The target is an OmpR/PhoB-type domain-containing protein, and its sequence here may cover just one domain. The site combines an acidic helix, the loop that follows it and a separate, glycine-containing loop. Nothing here has been tested in the lab: all structures and binding effects are model predictions.

Target: MIRIENLTVLPDRRKIFVDGAPVELGYTAMDVLLILIEANGALVTKDELMDRVWPTTIVADNNLRVQICGIRKVMGEHHKLLVCVPGRGYRLLRPVHPVHAASTFVARPDLSQAAR

Starting design, a 75-residue minibinder: QSSLSEESYRRIKELFKIPGGLAPYSQRVILEKMDSPGMTEEKFEKLFKIAEQKVIQRKARLAERERFEEREKNQ

Predicted structure:
Amino acid sequence: MIRIENLTVLPDRRKIFVDGAPVELGYTAMDVLLILIEANGALVTKDELMDRVWPTTIVADNNLRVQICGIRKVMGEHHKLLVCVPGRGYRLLRPVHPVHAASTFVARPDLSQAAR
Amino acid sequence: QSSLSEESYRRIKELFKIPGGLAPYSQRVILEKMDSPGMTEEKFEKLFKIAEQKVIQRKARLAERERFEEREKNQ
Repeated sequence: MIRIENLTVLPDRRKIFVDGAPVELGYTAMDVLLILIEANGALVTKDELMDRVWPTTIVADNNLRVQICGIRKVMGEHHKLLVCVPGRGYRLLRPVHPVHAASTFVARPDLSQAAR
Repeated sequence: QSSLSEESYRRIKELFKIPGGLAPYSQRVILEKMDSPGMTEEKFEKLFKIAEQKVIQRKARLAERERFEEREKNQ
């Protein structure tokens, strides 16, 4: 489970939720989104995205732009977190670590223990 | 070593040696397809042509990126 503002992404089920409601995202757009999440805010070049998303398919660069557009539409008011770096690639700001995996350095896992 | 000849594997591996040609992920997926059940020499020829086209396309993309970056430094 990955959370970015009001988005929840379930990589294993390939599902995305906005404010808890399921929304549609194309299979290829989900691949792009997951790669950007994996990069944890770092720039992912257009070359890397093209090669990872379409490893044995010939597509034009415009196909990547279509997928990015689809992701931004789902992100709504938070679409600015998906940053285009002209001539280079894309990055997704504010990556969210899985709560279970990232908590080893947190002295207080009290959000689950304290009455919230 | 599925149903494909040793020559088919040699041809694809030579293509993999081209600098800037195919990314490691693409190479892995191509080899997995070559080892899949139902792979034939005819299907391999189609896959090989796609791989050749991807080499050409990627080299062009990387060259264009390098030219763009050089213009950014000059501005």

Each round edits the current lead, initially this starting design, and is compared with it. All edits are to the binder.

## Round 1

What do p.Ile50Met, p.Arg61Asn and p.Leu62Met do in helix 3?

Result: They are predicted to diminish binding sharply, leaving no reliable pose. In the lead, Ile50 rests on target Thr56 and Ile58, Leu62 touches target Asp47, and Arg61 forms salt bridges with target Asp47 and Asp61. Neutral asparagine cannot replace that charge pairing, a plausible cost.

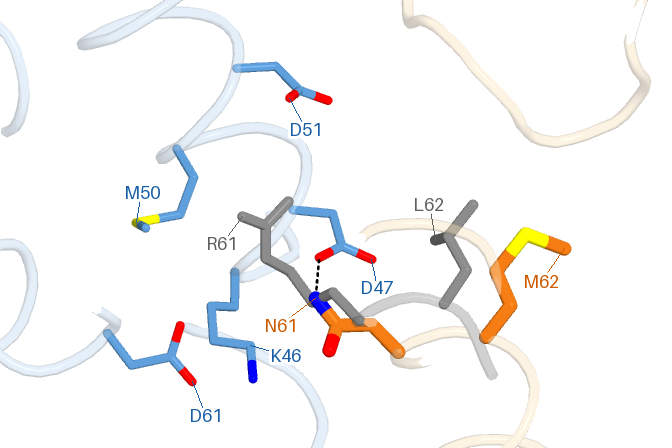
Edits p.Arg61Asn and p.Leu62Met near target Asp47, Met50 and Asp61, with old side chains gray, new ones orange and target residues blue. Dashes in these pictures mark polar contacts in a single prediction; some don't hold up in repeat predictions, and the text doesn't count them.

## Round 2

How do p.Val29Ile in helix 2 and p.Arg58Lys in helix 3 fare?

Result: The pair comes out far behind in the prediction, with its placement uncertain. Val29 lies against target Pro55 and Thr56, while Arg58 pairs with target Asp47. Isoleucine adds bulk, and lysine keeps the charge but loses arginine's broad hydrogen-bonding tip. Either could matter.

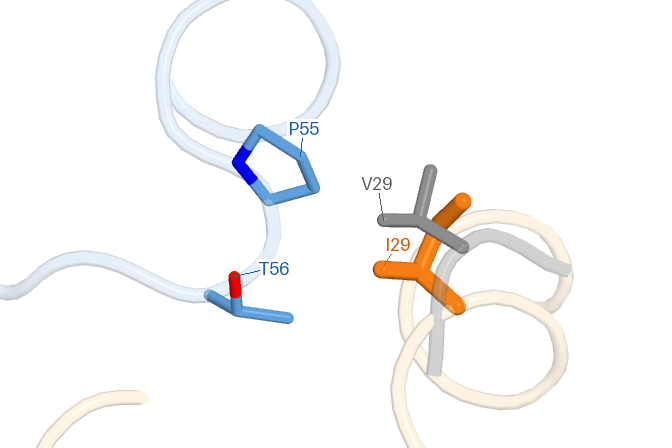
Edit p.Val29Ile beside target Pro55 and Thr56.

## Round 3

What follows from p.Ala23Ser in a loop and p.Ser26Arg in helix 2?

Result: The design is predicted to bind much worse, and no convincing complex emerges. Ala23 touches target Asp51, and Ser26 hydrogen-bonds to the backbone of target Pro55. Arginine may be too long for such a close approach.

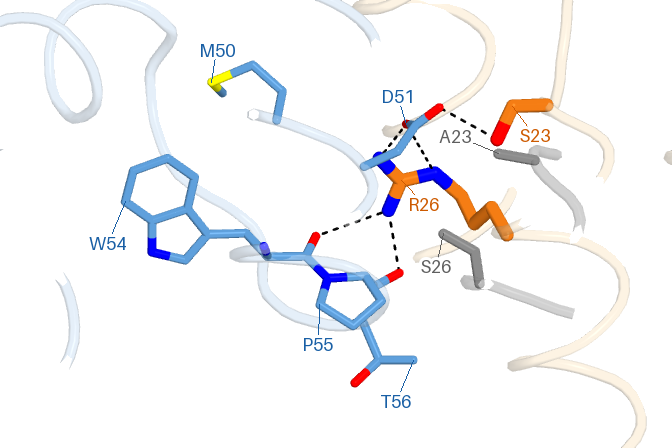
Edits p.Ser26Arg and p.Ala23Ser near target Asp51 and Pro55.

## Round 4

What about p.Tyr25Phe in helix 2, with p.Arg61Gly and p.Leu62Phe in helix 3?

Result: These are predicted to impair binding severely, and the pose is unresolved. Tyr25 leans on target Arg52 and Pro55, and phenylalanine preserves its ring. Glycine seems the likelier problem, since it removes Arg61's salt bridges and tends to destabilize helices.

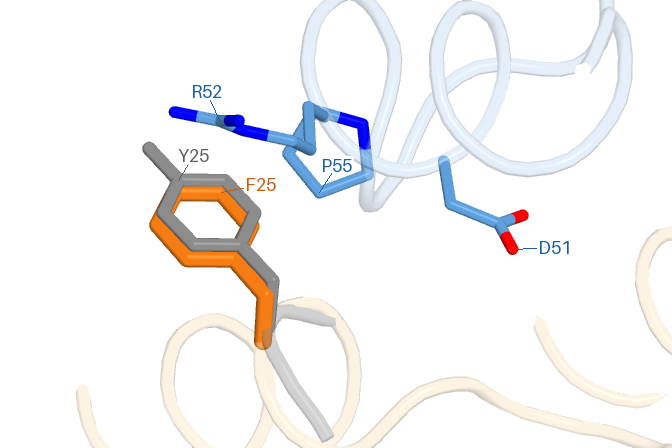
Edit p.Tyr25Phe beside target Asp51, Arg52 and Pro55.

## Round 5

How does p.Tyr25Phe do alongside p.Lys54Arg in helix 3?

Result: This version falls far behind in the prediction, without a dependable pose. The binder's Lys54 hydrogen-bonds to the backbone of target Trp54 and Thr57. Arginine's wider tip may fit that loop poorly, though the accompanying edit could also contribute.

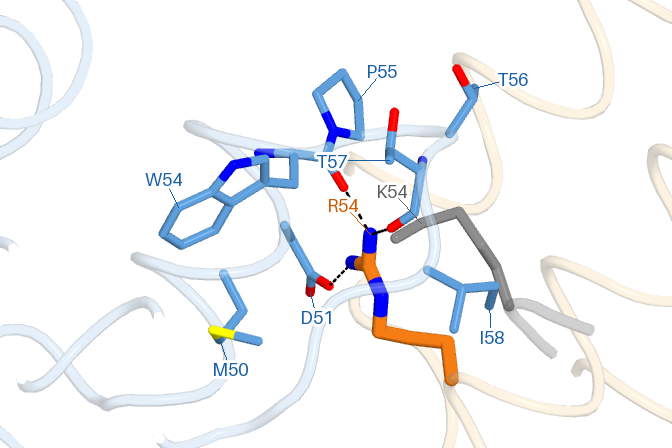
Edit p.Lys54Arg at the target loop from Trp54 to Ile58.

## Round 6

What happens with p.Ser26Phe in helix 2 and p.Gln57Asp in helix 3?

Result: They are predicted to diminish binding greatly, and the model cannot confidently dock the binder. Phenylalanine lacks Ser26's hydrogen-bonding hydroxyl. Gln57 reaches the backbone of target Val59, whereas aspartate is shorter and brings negative charge to an acidic site.

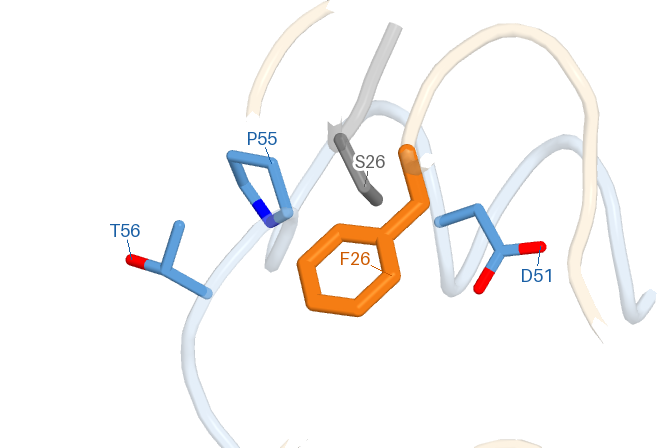
Edit p.Ser26Phe near target Asp51, Pro55 and Thr56.

## Round 7

Does pairing p.Ser26Met with p.Lys54Arg change the picture?

Result: The pair is predicted to bind far worse, with no trustworthy pose. Both original residues hydrogen-bond to the target loop's backbone, and both replacements are larger, so crowding is possible. Neither edit is tested alone.

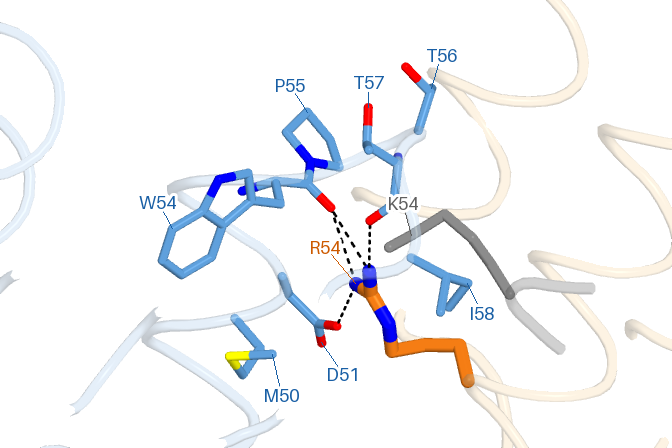
Edit p.Lys54Arg near target Trp54, Pro55 and Thr57.

## Round 8

Where do p.Ser26Ile, p.Lys54Ala and, late in helix 3, p.Phe68Ile lead?

Result: The trio is predicted to impair binding heavily, leaving the complex ill-defined. The new side chains at 26 and 54 cannot hydrogen-bond to the target loop. Isoleucine at 68 also removes the flat ring that covers target Pro86 and Gly87.

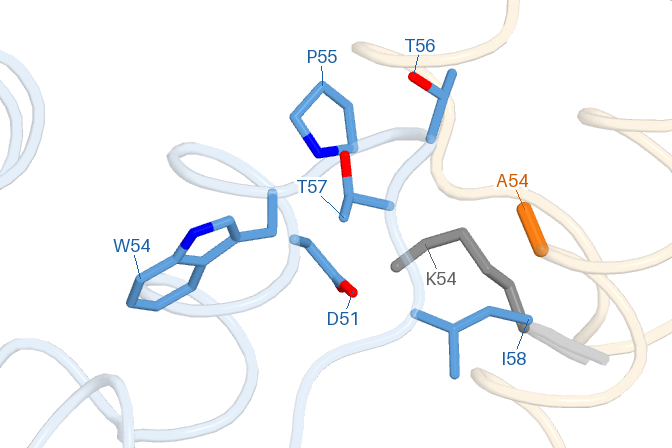
Edit p.Lys54Ala beside target Trp54, Thr57 and Ile58.

## Round 9

What do p.Tyr25Trp in helix 2 and p.Phe68Tyr in helix 3 bring?

Result: They are predicted to improve binding, and both enter the current lead. Trp25 retains the contacts with target Arg52 and Pro55, and adds packing and a backbone hydrogen bond with target Asp51. Tyr68 still covers target Pro86 and Gly87, while Lys54 loses touch with target Thr56. The larger ring at 25 may explain the gain, but its effect is not isolated.

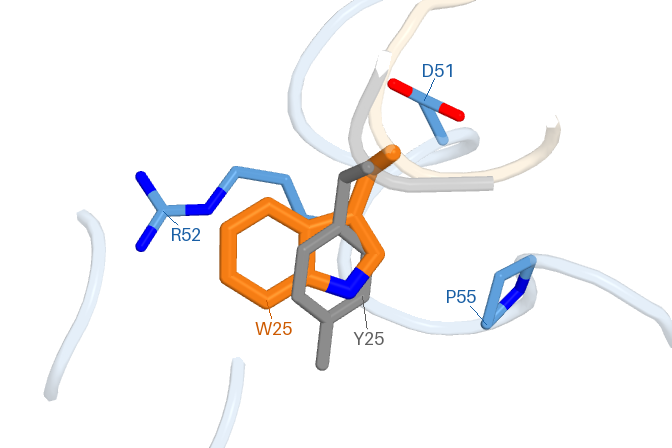
Edit p.Tyr25Trp beside target Asp51, Arg52 and Pro55.

## Round 10

How do p.Pro24Arg in helix 2 and p.Leu47Ile in helix 3 compare?

Result: They come out far behind in the prediction, with no settled pose. Pro24 only grazes target Asp51, and Leu47 rests on target Thr56. These modest contacts do not explain so large a drop.

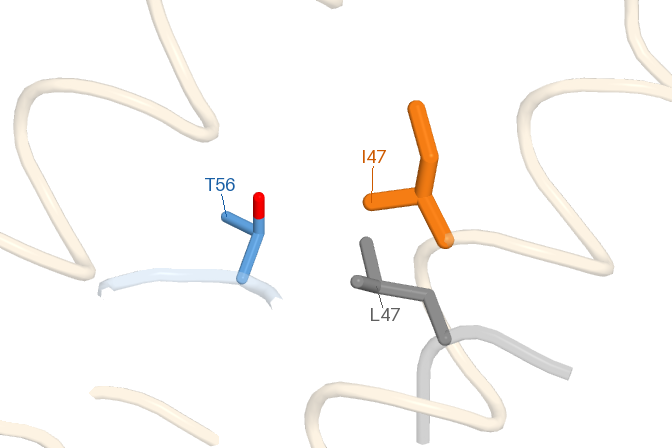
Edit p.Leu47Ile beside target Thr56.

## Round 11

What is the effect of p.Gln57Asn and p.Leu62Asp in helix 3?

Result: The design is predicted to bind much worse. The shorter Asn57 loses the hydrogen bond to target Val59 and only brushes target Ile58. Asp62 sits near target Asp47, where like charges probably repel. Binder Arg58 and Arg65 gain salt bridges to target Asp51 and Asp47, respectively, but Trp25 and Ser26 lose their backbone hydrogen bonds with target Asp51.

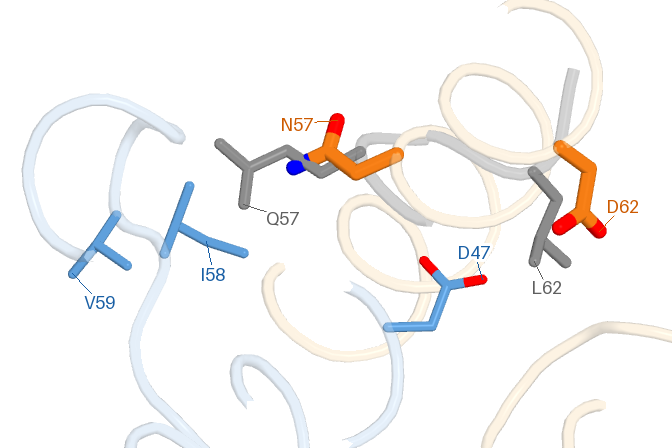
Edits p.Gln57Asn and p.Leu62Asp near target Asp47, Ile58 and Val59.

## Round 12

What comes of p.Lys33Gln in helix 2 and p.Leu62Tyr in helix 3?

Result: These are predicted to diminish binding steeply, and the binder's position becomes uncertain. Lys33 lies against target Thr56, and Leu62 against target Asp47. Shortening the first or enlarging the second might disturb that fit.

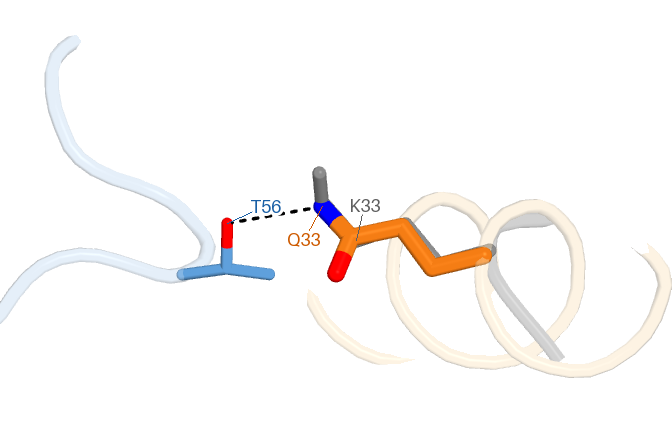
Edit p.Lys33Gln beside target Thr56.

## Round 13

How does the design respond to p.Lys33Asn in helix 2 and p.Arg61Met in helix 3?

Result: It comes out behind in the prediction. Asn33 hardly reaches target Thr56. Met61 still touches target Asp47 and Met50 but loses the salt bridges and the contact with target Lys46, suggesting that packing cannot replace charge here. Binder Arg65 gains a hydrogen bond to target Thr45, while Trp25 and Ser26 lose their backbone bonds with target Asp51.

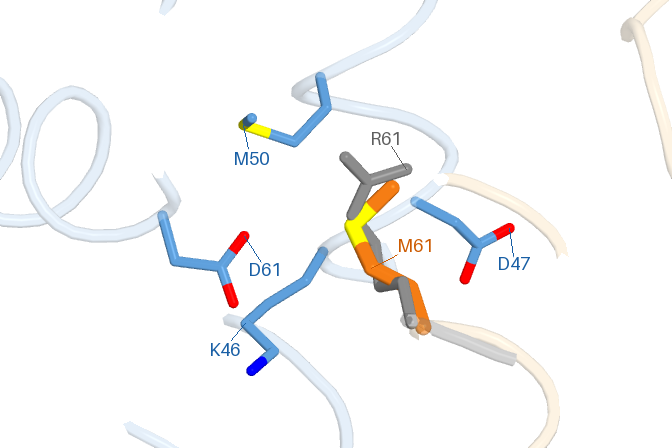
Edit p.Arg61Met among target Lys46, Asp47, Met50 and Asp61.

## Round 14

What do p.Ala23Glu in the loop and p.Leu62Glu in helix 3 do?

Result: They are predicted to impair binding drastically, with no credible pose. The original residues touch target Asp51 and Asp47, respectively, so each edit puts an acid where it could face another. Repulsion is a reasonable inference.

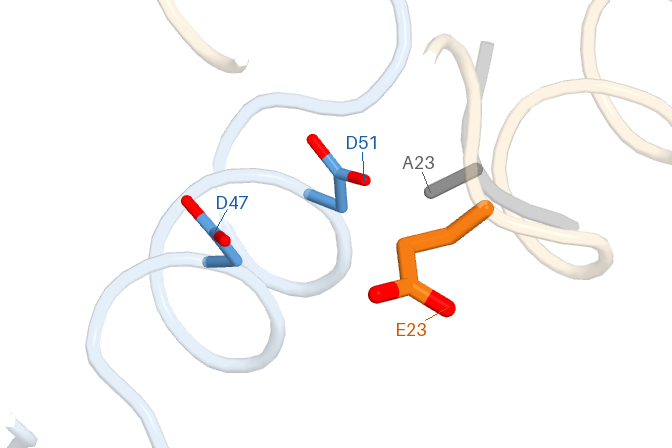
Edit p.Ala23Glu near target Asp47 and Asp51.

## Round 15

How do p.Ala23Gly in the loop, p.Ser26Thr in helix 2 and p.Glu69Gln in helix 3 fare?

Result: Together they are predicted to boost binding, and all join the current lead. Thr26 keeps serine's hydroxyl and the lead's hydrogen bonds with target Asp51 and the Pro55 backbone. Gly23 barely meets target Asp51, and Trp25 slips off target Pro55. Position 69 has no lasting target contact before or after. The contacts leave the gain unexplained, though shedding a negative charge may help.

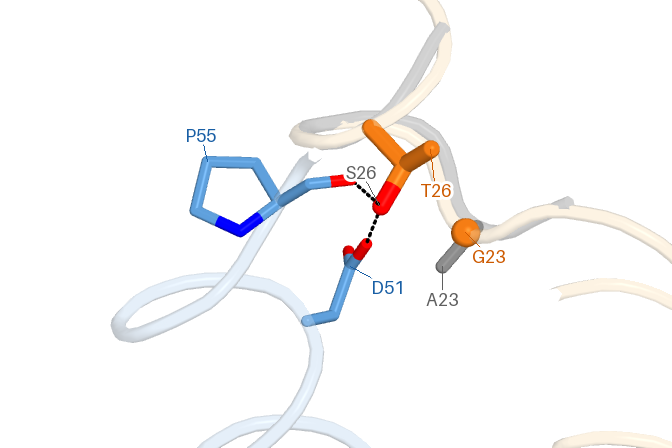
Edits p.Ser26Thr and p.Ala23Gly beside target Asp51 and Pro55.

## Round 16

What happens with p.Gln53Ile and p.Arg65Ser in helix 3?

Result: The design is predicted to bind better, and both edits are kept. Like the glutamine before it, Ile53 rests on target Ile58, now offering a nonpolar partner. Arg65 only skims target Thr45, Asp47 and Gly87, whereas Ser65 hydrogen-bonds to the Gly87 backbone. Either change could account for the gain.

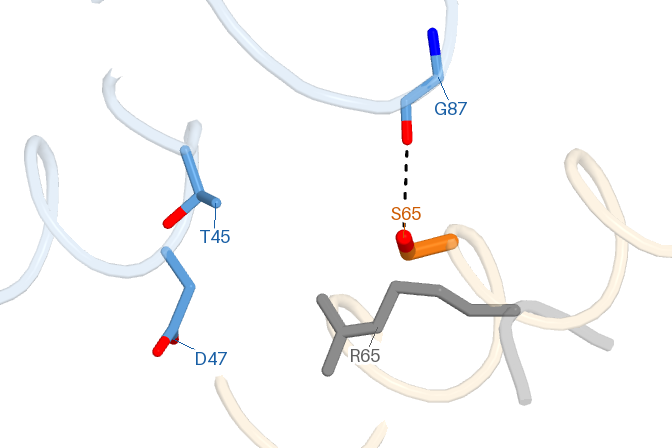
Edit p.Arg65Ser near target Thr45, Asp47 and Gly87.

## What the target wants

The best design overall comes from round 16 and also carries the edits from rounds 9 and 15. It is predicted to bind far better than the start, with a confidently modelled interface.

Final design: QSSLSEESYRRIKELFKIPGGLGPWTQRVILEKMDSPGMTEEKFEKLFKIAEIKVIQRKARLAESERYQEREKNQ

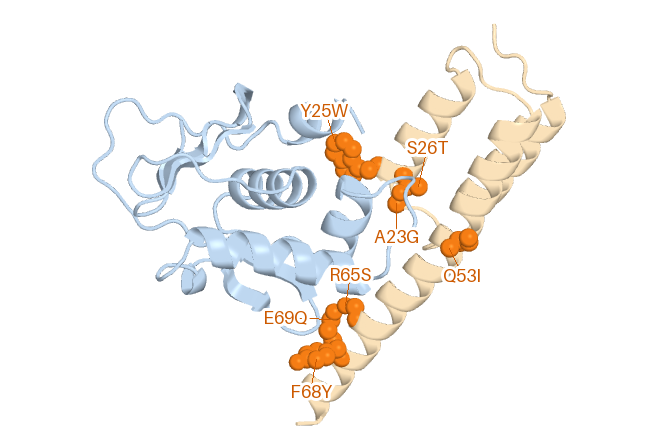
The final complex, with the target pale blue, the binder pale orange and side chains that differ from the start as orange spheres.

Every round combines edits, so single-position preferences remain inferences. At the target's acidic patch, the predictions favor binder Arg58 and Arg61 for salt bridges, with Leu62 alongside. Near target Asp51, they favor tryptophan at binder position 25 and a small, hydroxyl-bearing residue at 26.

Along the target loop from Trp54 to Val59, they favor binder Lys54 and Gln57 for backbone hydrogen bonds, with Val29, Lys33, Leu47, Ile50 and Ile53 providing packing. At target Pro86 and Gly87, they favor an aromatic ring at binder position 68 and serine at 65.

The predictions argue against acids at binder positions 23 and 62, large or nonpolar residues at 26, shorter side chains at 33 and 57, and losing the charge at 61. Even swapping lysine and arginine at 54 or 58 appears only in designs predicted to bind much worse.